Residue edits at a helical binder's interface with a dioxygenase beta subunit

The target is the beta subunit of an aromatic-ring-hydroxylating dioxygenase from an unclassified Methylosinus; the chain used may be a single domain of it. Enzymes of this family add molecular oxygen to aromatic rings.

Target sequence: MTSMLVAREGYQPAPIPTPPAELTSRITSFLFFESALLDDWELNEWLSLFDDEGRYQVLPLQYLESSNPKNSLYLVSDDNTRLKTRIRHLLEKSALAEVPRSRTRRIISNIRVLEHKSGIVRVKANFVIYQFRNLQSWEFVGETSYKLRERQGALKILERITRLDHESMASQRRISIIV

The binder is a minibinder of 72 residues, built largely from helices.

Starting binder sequence: SEYELTEDEEKLFKEYLKEVIKELEKELGKEIKLSDDDIEFLLKDLVEKKSMSEEEIKNYIRKYVKLVVKNQ

In silico complex, binder last:
């Protein structure tokens, strides 16, 4: 009996990070709801998920954090005002008879709640977005980082940073949707 | 590059925009102002339309400006 209890010397595996289940469920639901809004082209409702101080950014694969983020070469870097203009522009284009709206299907996975402190939740998630238009299709693959603020039981986006895994500027140039 | 407008292309399309705005101001009887962001988004749309005729590009610009004005 006692020999079965001899501890292995010198090894202790690191515990798997386990955020609270209820928080994880709230975050998962929020990200899935966001993705559904975007796929359904409910872009004004999607914009309402942002805090007034919120930012939307898209970065290429070669972006290094050691660079000065304020002066970095972003593919997209929007404050709330510019994001509102972007959303209006996307909706107006789809109203033109000669510019059909893309169909999209977003797959969100590998959701990681990294920190919950002082009413802020930091999250990362992987995505694949399939985009279809004019009998053509392509995809965007990457990771989105979120800074979410809790306000009276609701979540608001303070920061949404999309990092694309594509190495070619050609695929990044075809950004004609929210990614 | 093919993913951006050259300086000459940007200058040309901005001249098309000025011409279209003048036409629409006369037609609508009011001043038309586009924000810098509106202009930037328009120019990005035009990257994919570089090979279109002047008439086709101006027609797109006209539709765009009308929508922006309607939503002001």
């Amino acid at each position: 009996m006692t020999s079965m209890l001899v501890a292995r010397e010198g090894y202790q595996p690191a515990p798997i990070p386990t955020p609270p289940a209820e928080l994880t469920s709230r975050i998962t639901s929020f990200l899935f709801f966001e993705s559904a809004l975007l796929d359904d082209w409910e872009l004004n409702e999607w914009l309402s998920l942002f805090d007034d101080e919120g930012r939307y950014q898209v970065l290429p694969l070669q972006y290094l954090e050691s660079s000065n983020p304020k002066n970095s070469l972003y593919l997209v870097s929007d404050d709330n005002t510019r994001l509102k203009t972007r959303i209006r522009h996307l909706l107006e284009k789809s109203a033109l008879a000669e510019v059909p709206r893309s169909r999209t299907r977003r797959i969100i996975s590998n959701i990681r709640v990294l920190e919950h402190k002082s009413g802020i939740v930091r999250v990362k998630a992987n995505f694949v977005i399939y985009q279809f238009r004019n009998l053509q299709s392509w995809e965007f693959v990457g990771e989105t980082s979120y800074k979410l603020r809790e306000r009276q039981g609701a979540l608001k986006i303070l920061e949404r940073i999309t990092r694309l895994d594509h190495e070619s500027m050609a695929s990044q140039r075809r950004i004609s949707i929210i990614v | 590059s093919e993913y951006e407008l050259t300086e000459d292309e940007e200058k040309l399309f901005k001249e098309y925009l000025k011409e279209v705005i003048k036409e629409l101001e006369k037609e609508l009887g009011k001043e038309i102002k586009l924000s810098d962001d509106d202009i930037e988004f328009l120019l990005k749309d035009l990257v994919e339309k570089k090979s279109m005729s002047e008439e086709e590009i101006k027609n797109y610009i006209r539709k765009y400006v009308k929508l922006v004005v309607k939503n002001q």

The site considered here centers on a target helix carrying Arg82, Thr85, Arg86, Arg88, His89, Glu92, Lys93 and Ala95, with Leu96, Glu98 and Val99 in the loop that follows. Arg133, Met169, Ala170 and Arg174 lie nearby. The surface is strongly basic, but it is interrupted by the acidic Glu92 and Glu98 and by small nonpolar patches at Ala95 and Leu96. Every structure and every effect on binding described below is calculated by a model; none has been measured at the bench.

The first candidate alters the binder by glutamate in place of Asp45, in the second helix. The model gives no dependable arrangement for the parent complex, so the partners of Asp45 cannot be stated. The binder's predicted grip on the target is kept about as it was, and the parent stays. The new complex is equally unresolved. Both side chains are acidic, which may be why the exchange matters so little.

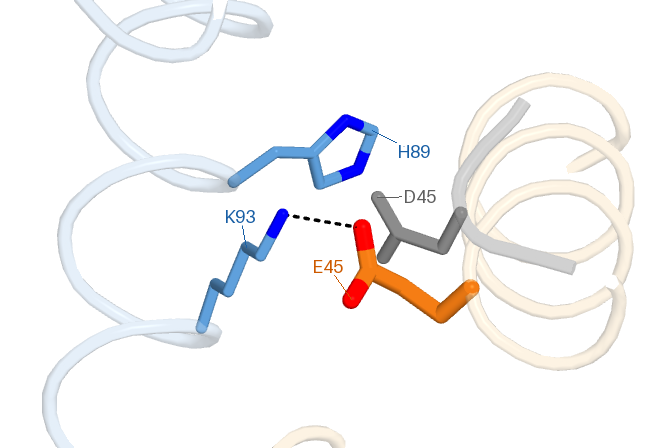
Glutamate in place of Asp45, with the old side chain in gray, the new one in orange and the target's His89 and Lys93 in blue. Here and below, any dashes link polar atoms that lie close in one sampled model; the discussion ignores those that don't recur across predictions.

The second candidate carries two edits in the same helix, glutamate in place of Asp37 and tyrosine in place of Asp45. Neither aspartate has a partner that can be read reliably in the parent. Engagement of the target by the double variant is predicted to wane, and the parent is retained. No trustworthy contacts emerge to explain this. Tyrosine removes a negative charge that could suit a basic surface, but the edits come together and the loss cannot be assigned to either.

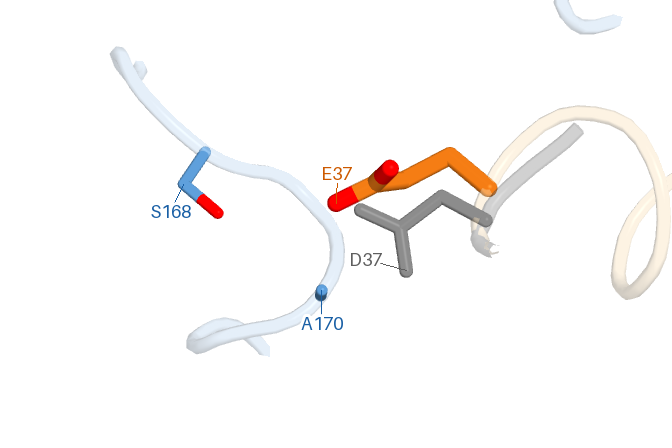
Glutamate in place of Asp37, with the old binder laid onto the new pose, near the target's Ser168 and Ala170.

The third candidate places methionine at Phe41, again in the second helix. The surroundings of Phe41 in the parent remain undefined. Upon this edit, the complex with the target is predicted to form less readily, and the parent is unchanged. The variant has no reliable pose either. Methionine is nonpolar and flexible but has no aromatic ring, and the missing ring is a plausible cause.

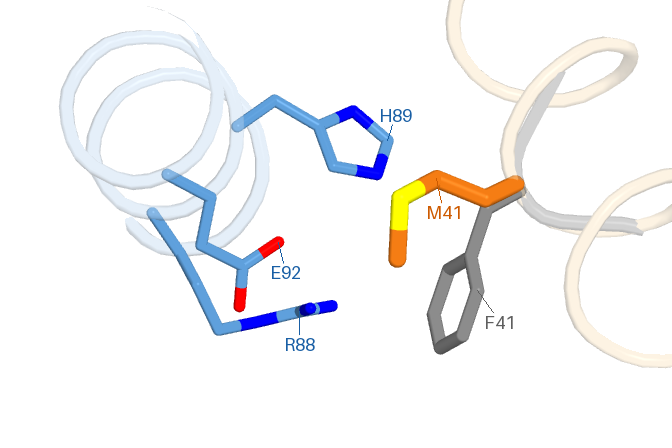
Methionine in place of Phe41, with the old binder laid onto the new pose, near the target's Arg88, His89 and Glu92.

The next candidate is altered by serine in place of Phe41, the same residue whose contacts are still unknown in the parent. Its predicted grip on the target is loosened, and the parent is kept. No contacts can be read for Ser41. Serine is small and polar, so it lacks both the ring and most of the nonpolar surface of phenylalanine, which probably accounts for the result.

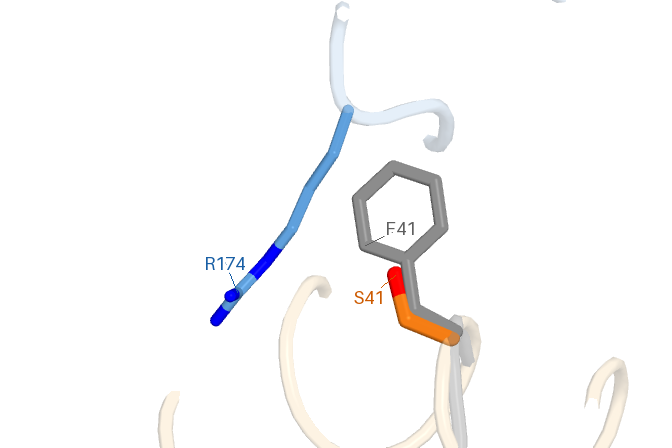
Serine in place of Phe41, with the old binder laid onto the new pose, near the target's Arg174.

Leucine in place of Phe41 makes the following candidate; the parent still offers no firm view of this position. Engagement of the target by the leucine variant is predicted to wane, so the parent stands. The variant's pose is also uncertain. Leucine is bulky and nonpolar, so greasiness alone seems not to be enough here, and the aromatic ring again looks like the missing feature.

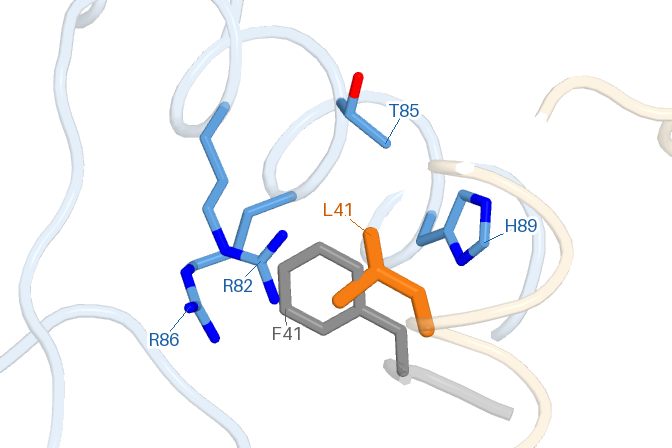
Leucine in place of Phe41, beside the target's Arg82, Thr85, Arg86 and His89.

Attention now moves to the third helix, with phenylalanine in place of Lys63. The parent model does not show dependably what Lys63 touches. Upon this edit, the complex is expected to form less readily, and the parent remains in place. No sound contacts are available for Phe63. The edit trades a positive charge for a nonpolar ring, and the lost charge may be what counts, though the model cannot confirm it.

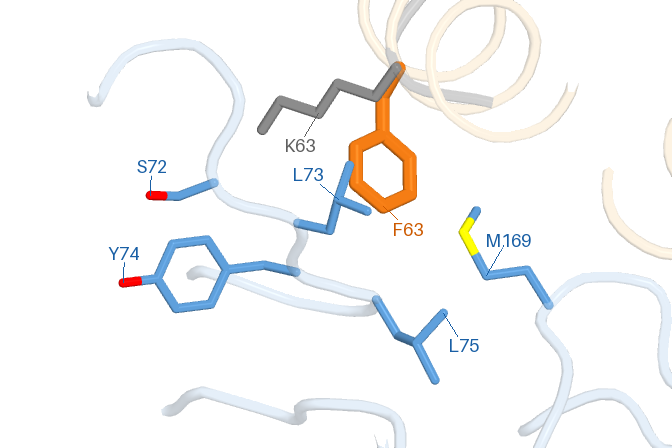
Phenylalanine in place of Lys63, with the old binder laid onto the new pose, near the target's Ser72, Leu73, Tyr74, Leu75 and Met169.

The binder is next altered by alanine in place of Val68, also in the third helix. As before, the old residue has no contacts that can be trusted. The predicted grip on the target is tightened, and this candidate becomes the parent. The complex now has a pose firm enough to read, in which Ala68 makes only slight contact with the target's Glu92. So faint a contact does not explain the gain; the smaller side chain may simply allow a closer fit.

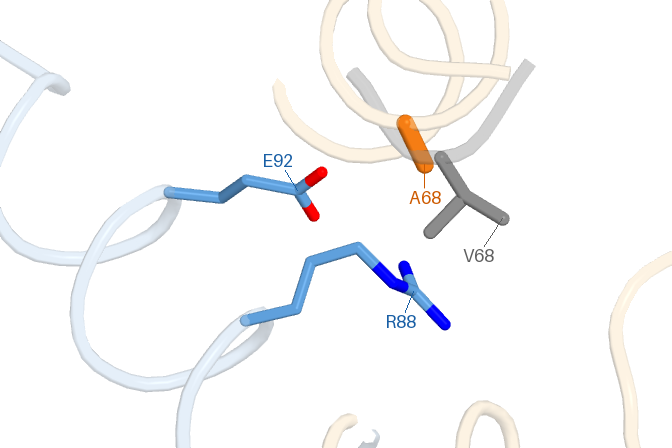
Alanine in place of Val68, near the target's Arg88 and Glu92.

The following candidate has arginine in place of Gln72, at the binder's C-terminal end, where the glutamine holds no lasting contact with the target. Engagement of the target by the arginine variant is predicted to intensify, and the variant is carried forward. Arg72 forms a salt bridge with the target's Glu92 and lies against Arg88, despite the like charge. Elsewhere, the binder's Tyr3 gains contact with the target's Gln172, while Asn71 gives up a hydrogen bond to Glu92. The new salt bridge is the likeliest source of the benefit.

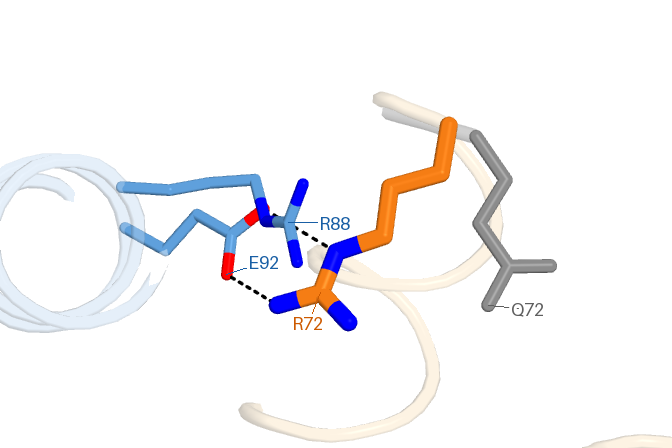
Arginine in place of Gln72, near the target's Arg88 and Glu92.

Aspartate in place of Glu40 is the next edit, in the second helix. In the parent, Glu40 forms a salt bridge with the target's Arg82. Upon this edit, the complex is predicted to form more readily, and the candidate becomes the new parent. Asp40 keeps the salt bridge. Two other contacts disappear, that of Tyr3 with Gln172 and the salt bridge of the binder's Glu48 with the target's Arg133. The listed contacts therefore do not account for the improvement, though the shorter acid may fit better.

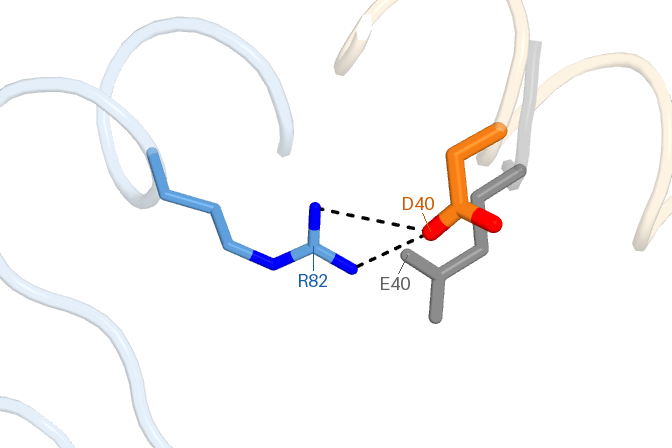
Aspartate in place of Glu40, near the target's Arg82.

The binder is then altered by lysine in place of Leu67, a third-helix residue that rests against the target's Glu92 and Ala95. Its predicted grip on the target is loosened severely, and the parent is kept. The model no longer finds a dependable pose. Lysine could in principle pair with Glu92, but a charged chain is probably a poor substitute for a nonpolar one beside Ala95.

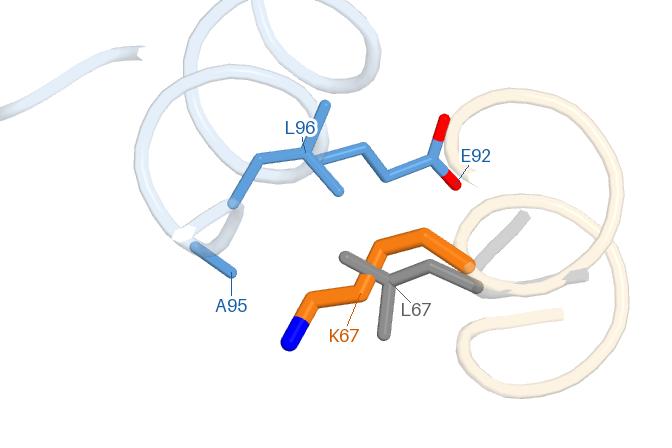
Lysine in place of Leu67, with the variant laid onto the earlier design's pose, near the target's Glu92, Ala95 and Leu96.

Two edits come together in the next candidate, threonine in place of Tyr64 and tyrosine in place of Arg72. Tyr64 hydrogen-bonds to the target's His89 and Glu92 and lies against both, as well as Leu96; Arg72 has the salt bridge with Glu92 and the contact with Arg88. Engagement of the target by this double variant is predicted to wane greatly, and the parent stays. No reliable contacts remain. The pair removes a large aromatic side chain and a positive charge, and nothing here separates their shares.

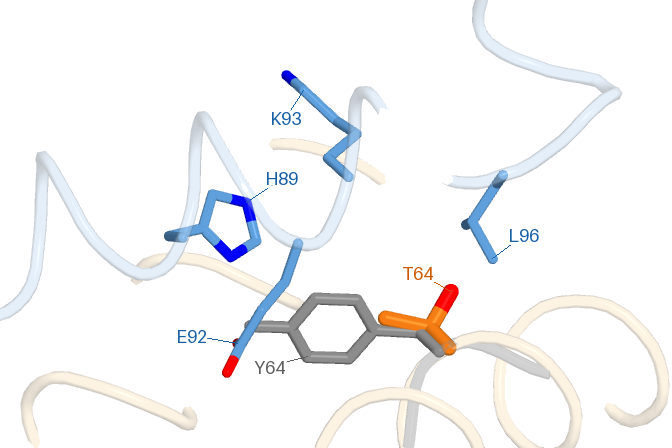
Threonine in place of Tyr64, with the variant laid onto the earlier design's pose, near the target's His89, Glu92, Lys93 and Leu96.

Position 41 returns with valine in place of Phe41. The parent's contacts can now be read: the ring lies against the target's Arg82, Thr85, Arg86 and His89. Upon this edit, the complex is predicted to form far less readily, and the parent is unchanged. The pose is lost with it. Valine is nonpolar but small and not aromatic, and it likely cannot cover the same four residues.

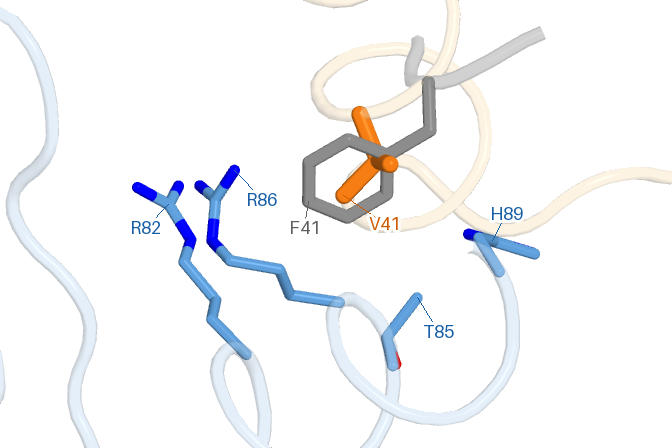
Valine in place of Phe41, near the target's Arg82, Thr85, Arg86 and His89.

The next candidate is altered by glutamine in place of Phe41 and isoleucine in place of Leu42. Phe41 has the four contacts just described, whereas Leu42 only grazes His89. The predicted grip on the target is loosened drastically, and the parent is retained. No dependable contacts survive. Loss of the ring at position 41 fits the earlier results there, but the contribution of Ile42 is not isolated.

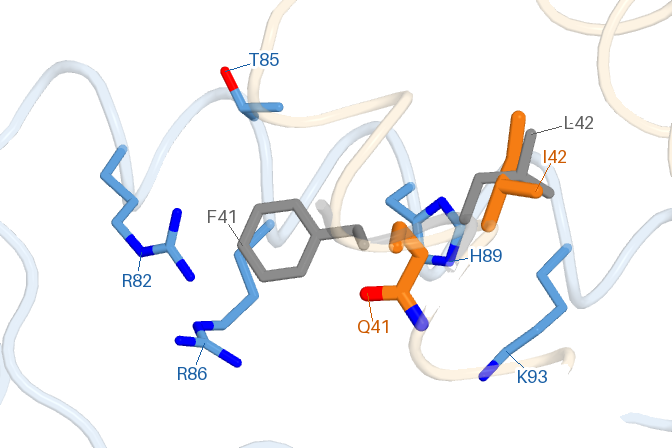
Glutamine in place of Phe41 and isoleucine in place of Leu42, with the variant laid onto the earlier design's pose, near the target's Arg82, Thr85, Arg86, His89 and Lys93.

Another pair follows, glutamine in place of Lys44 and isoleucine in place of Leu67. Lys44 sits near the target's Arg82, a like charge, and Leu67 rests against Glu92 and Ala95. Engagement of the target by this variant is predicted to intensify, and both edits pass into the parent. Gln44 lightly touches Arg82, Arg86 and Arg174, while Ile67 keeps its two neighbors and adds Leu96. Relief of charge repulsion and wider nonpolar contact could each help; the pair does not reveal which matters more.

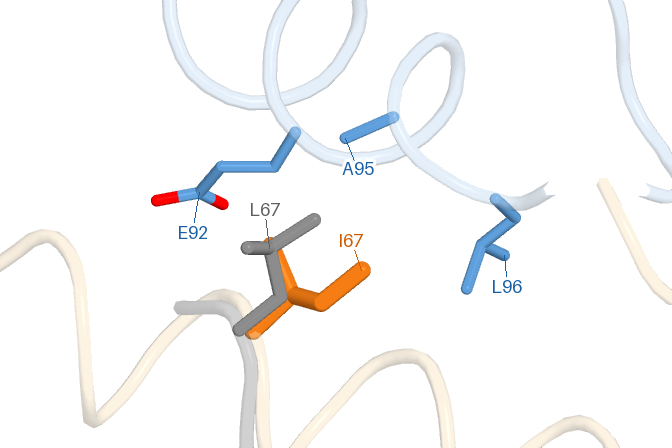
Isoleucine in place of Leu67, near the target's Glu92, Ala95 and Leu96.

Histidine in place of Leu42 is the edit in the next candidate; the leucine makes only marginal contact with the target's His89. Upon this edit, the complex is predicted to form far less readily, and the parent is kept. The variant has no trustworthy pose. So slight a contact cannot explain so large a loss. Histidine's polarity may be unwelcome at this position, but the model does not show why.

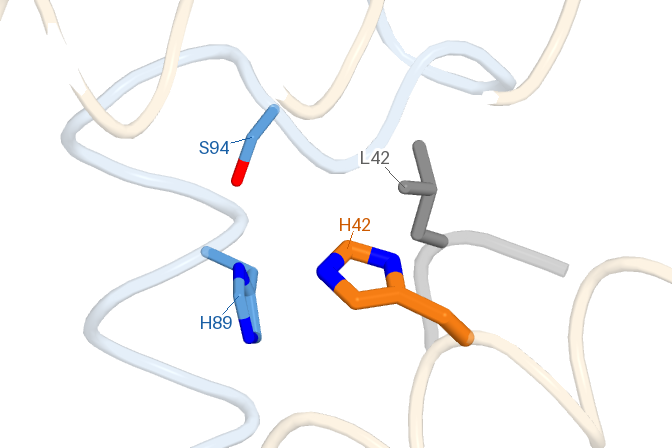
Histidine in place of Leu42, near the target's His89 and Ser94.

The binder is finally altered by asparagine in place of Asp40, whose salt bridge with the target's Arg82 is present in the parent. Its predicted grip on the target is loosened, and the parent stands. Asn40 has no lasting contact with the target, although the binder's Tyr64 gains one with Lys93. Asparagine is close to aspartate in size but carries no charge, so the lost salt bridge is the probable reason.

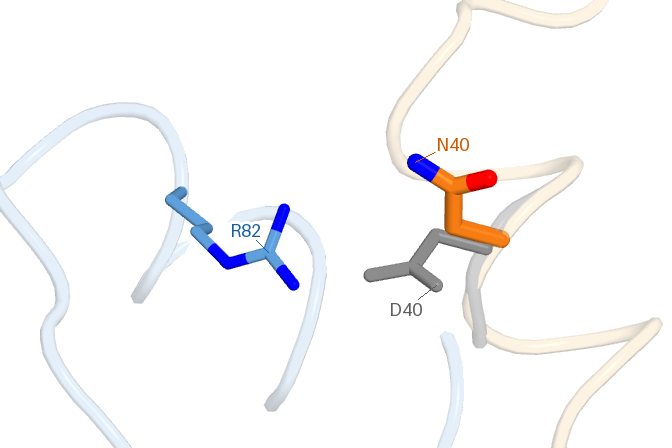
Asparagine in place of Asp40, near the target's Arg82.

The best design is thus the parent that brought in Gln44 and Ile67, which also carries Ala68, Arg72 and Asp40. It is predicted to bind far better than the starting binder, with a confidently modelled interface.

Final binder sequence: SEYELTEDEEKLFKEYLKEVIKELEKELGKEIKLSDDDIDFLLQDLVEKKSMSEEEIKNYIRKYVKIAVKNR

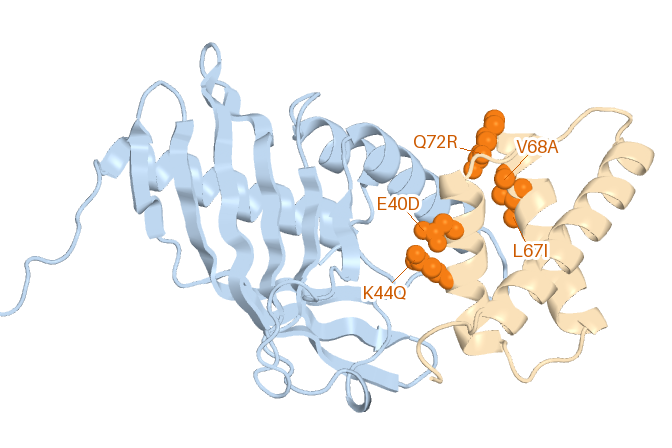
The whole final complex, with the target in pale blue, the binder in pale orange and the side chains that differ from the start as orange spheres.

What this target wants, as far as the predictions go, is a binder whose second helix offers acids and one aromatic ring to the basic face of the target helix. Position 41 calls for phenylalanine: methionine, serine, leucine and valine are each predicted to be worse alone, as is glutamine alongside a second edit. Position 40 favors a negative charge, with aspartate ahead of glutamate and asparagine behind. In the final model Asp37 also pairs with Arg82, Asp38 with Arg88, and Asp45 with Lys93. Position 45 tolerates either acid, while tyrosine there is tested only beside an edit at 37. Leucine is preferred to histidine at position 42.

The third helix and the C-terminal end serve the acidic and nonpolar parts of the site. Position 67 needs a nonpolar side chain against Ala95 and Leu96, and lysine is to be avoided. Alanine is favored over valine at position 68. Lys63, which pairs with Glu98 in the final model, is preferred to phenylalanine, and Arg72, which pairs with Glu92, to glutamine. Tyr64 bonds to His89 and Glu92 and appears valuable, but its replacement is tried only together with that of Arg72. Likewise, the case for an uncharged residue at position 44, near Arg82, rests on a paired edit. Overall, the predictions favor acids facing the arginines, bases facing the glutamates and a preserved ring at position 41; they advise against removing a paired charge or placing a charge in the nonpolar patch.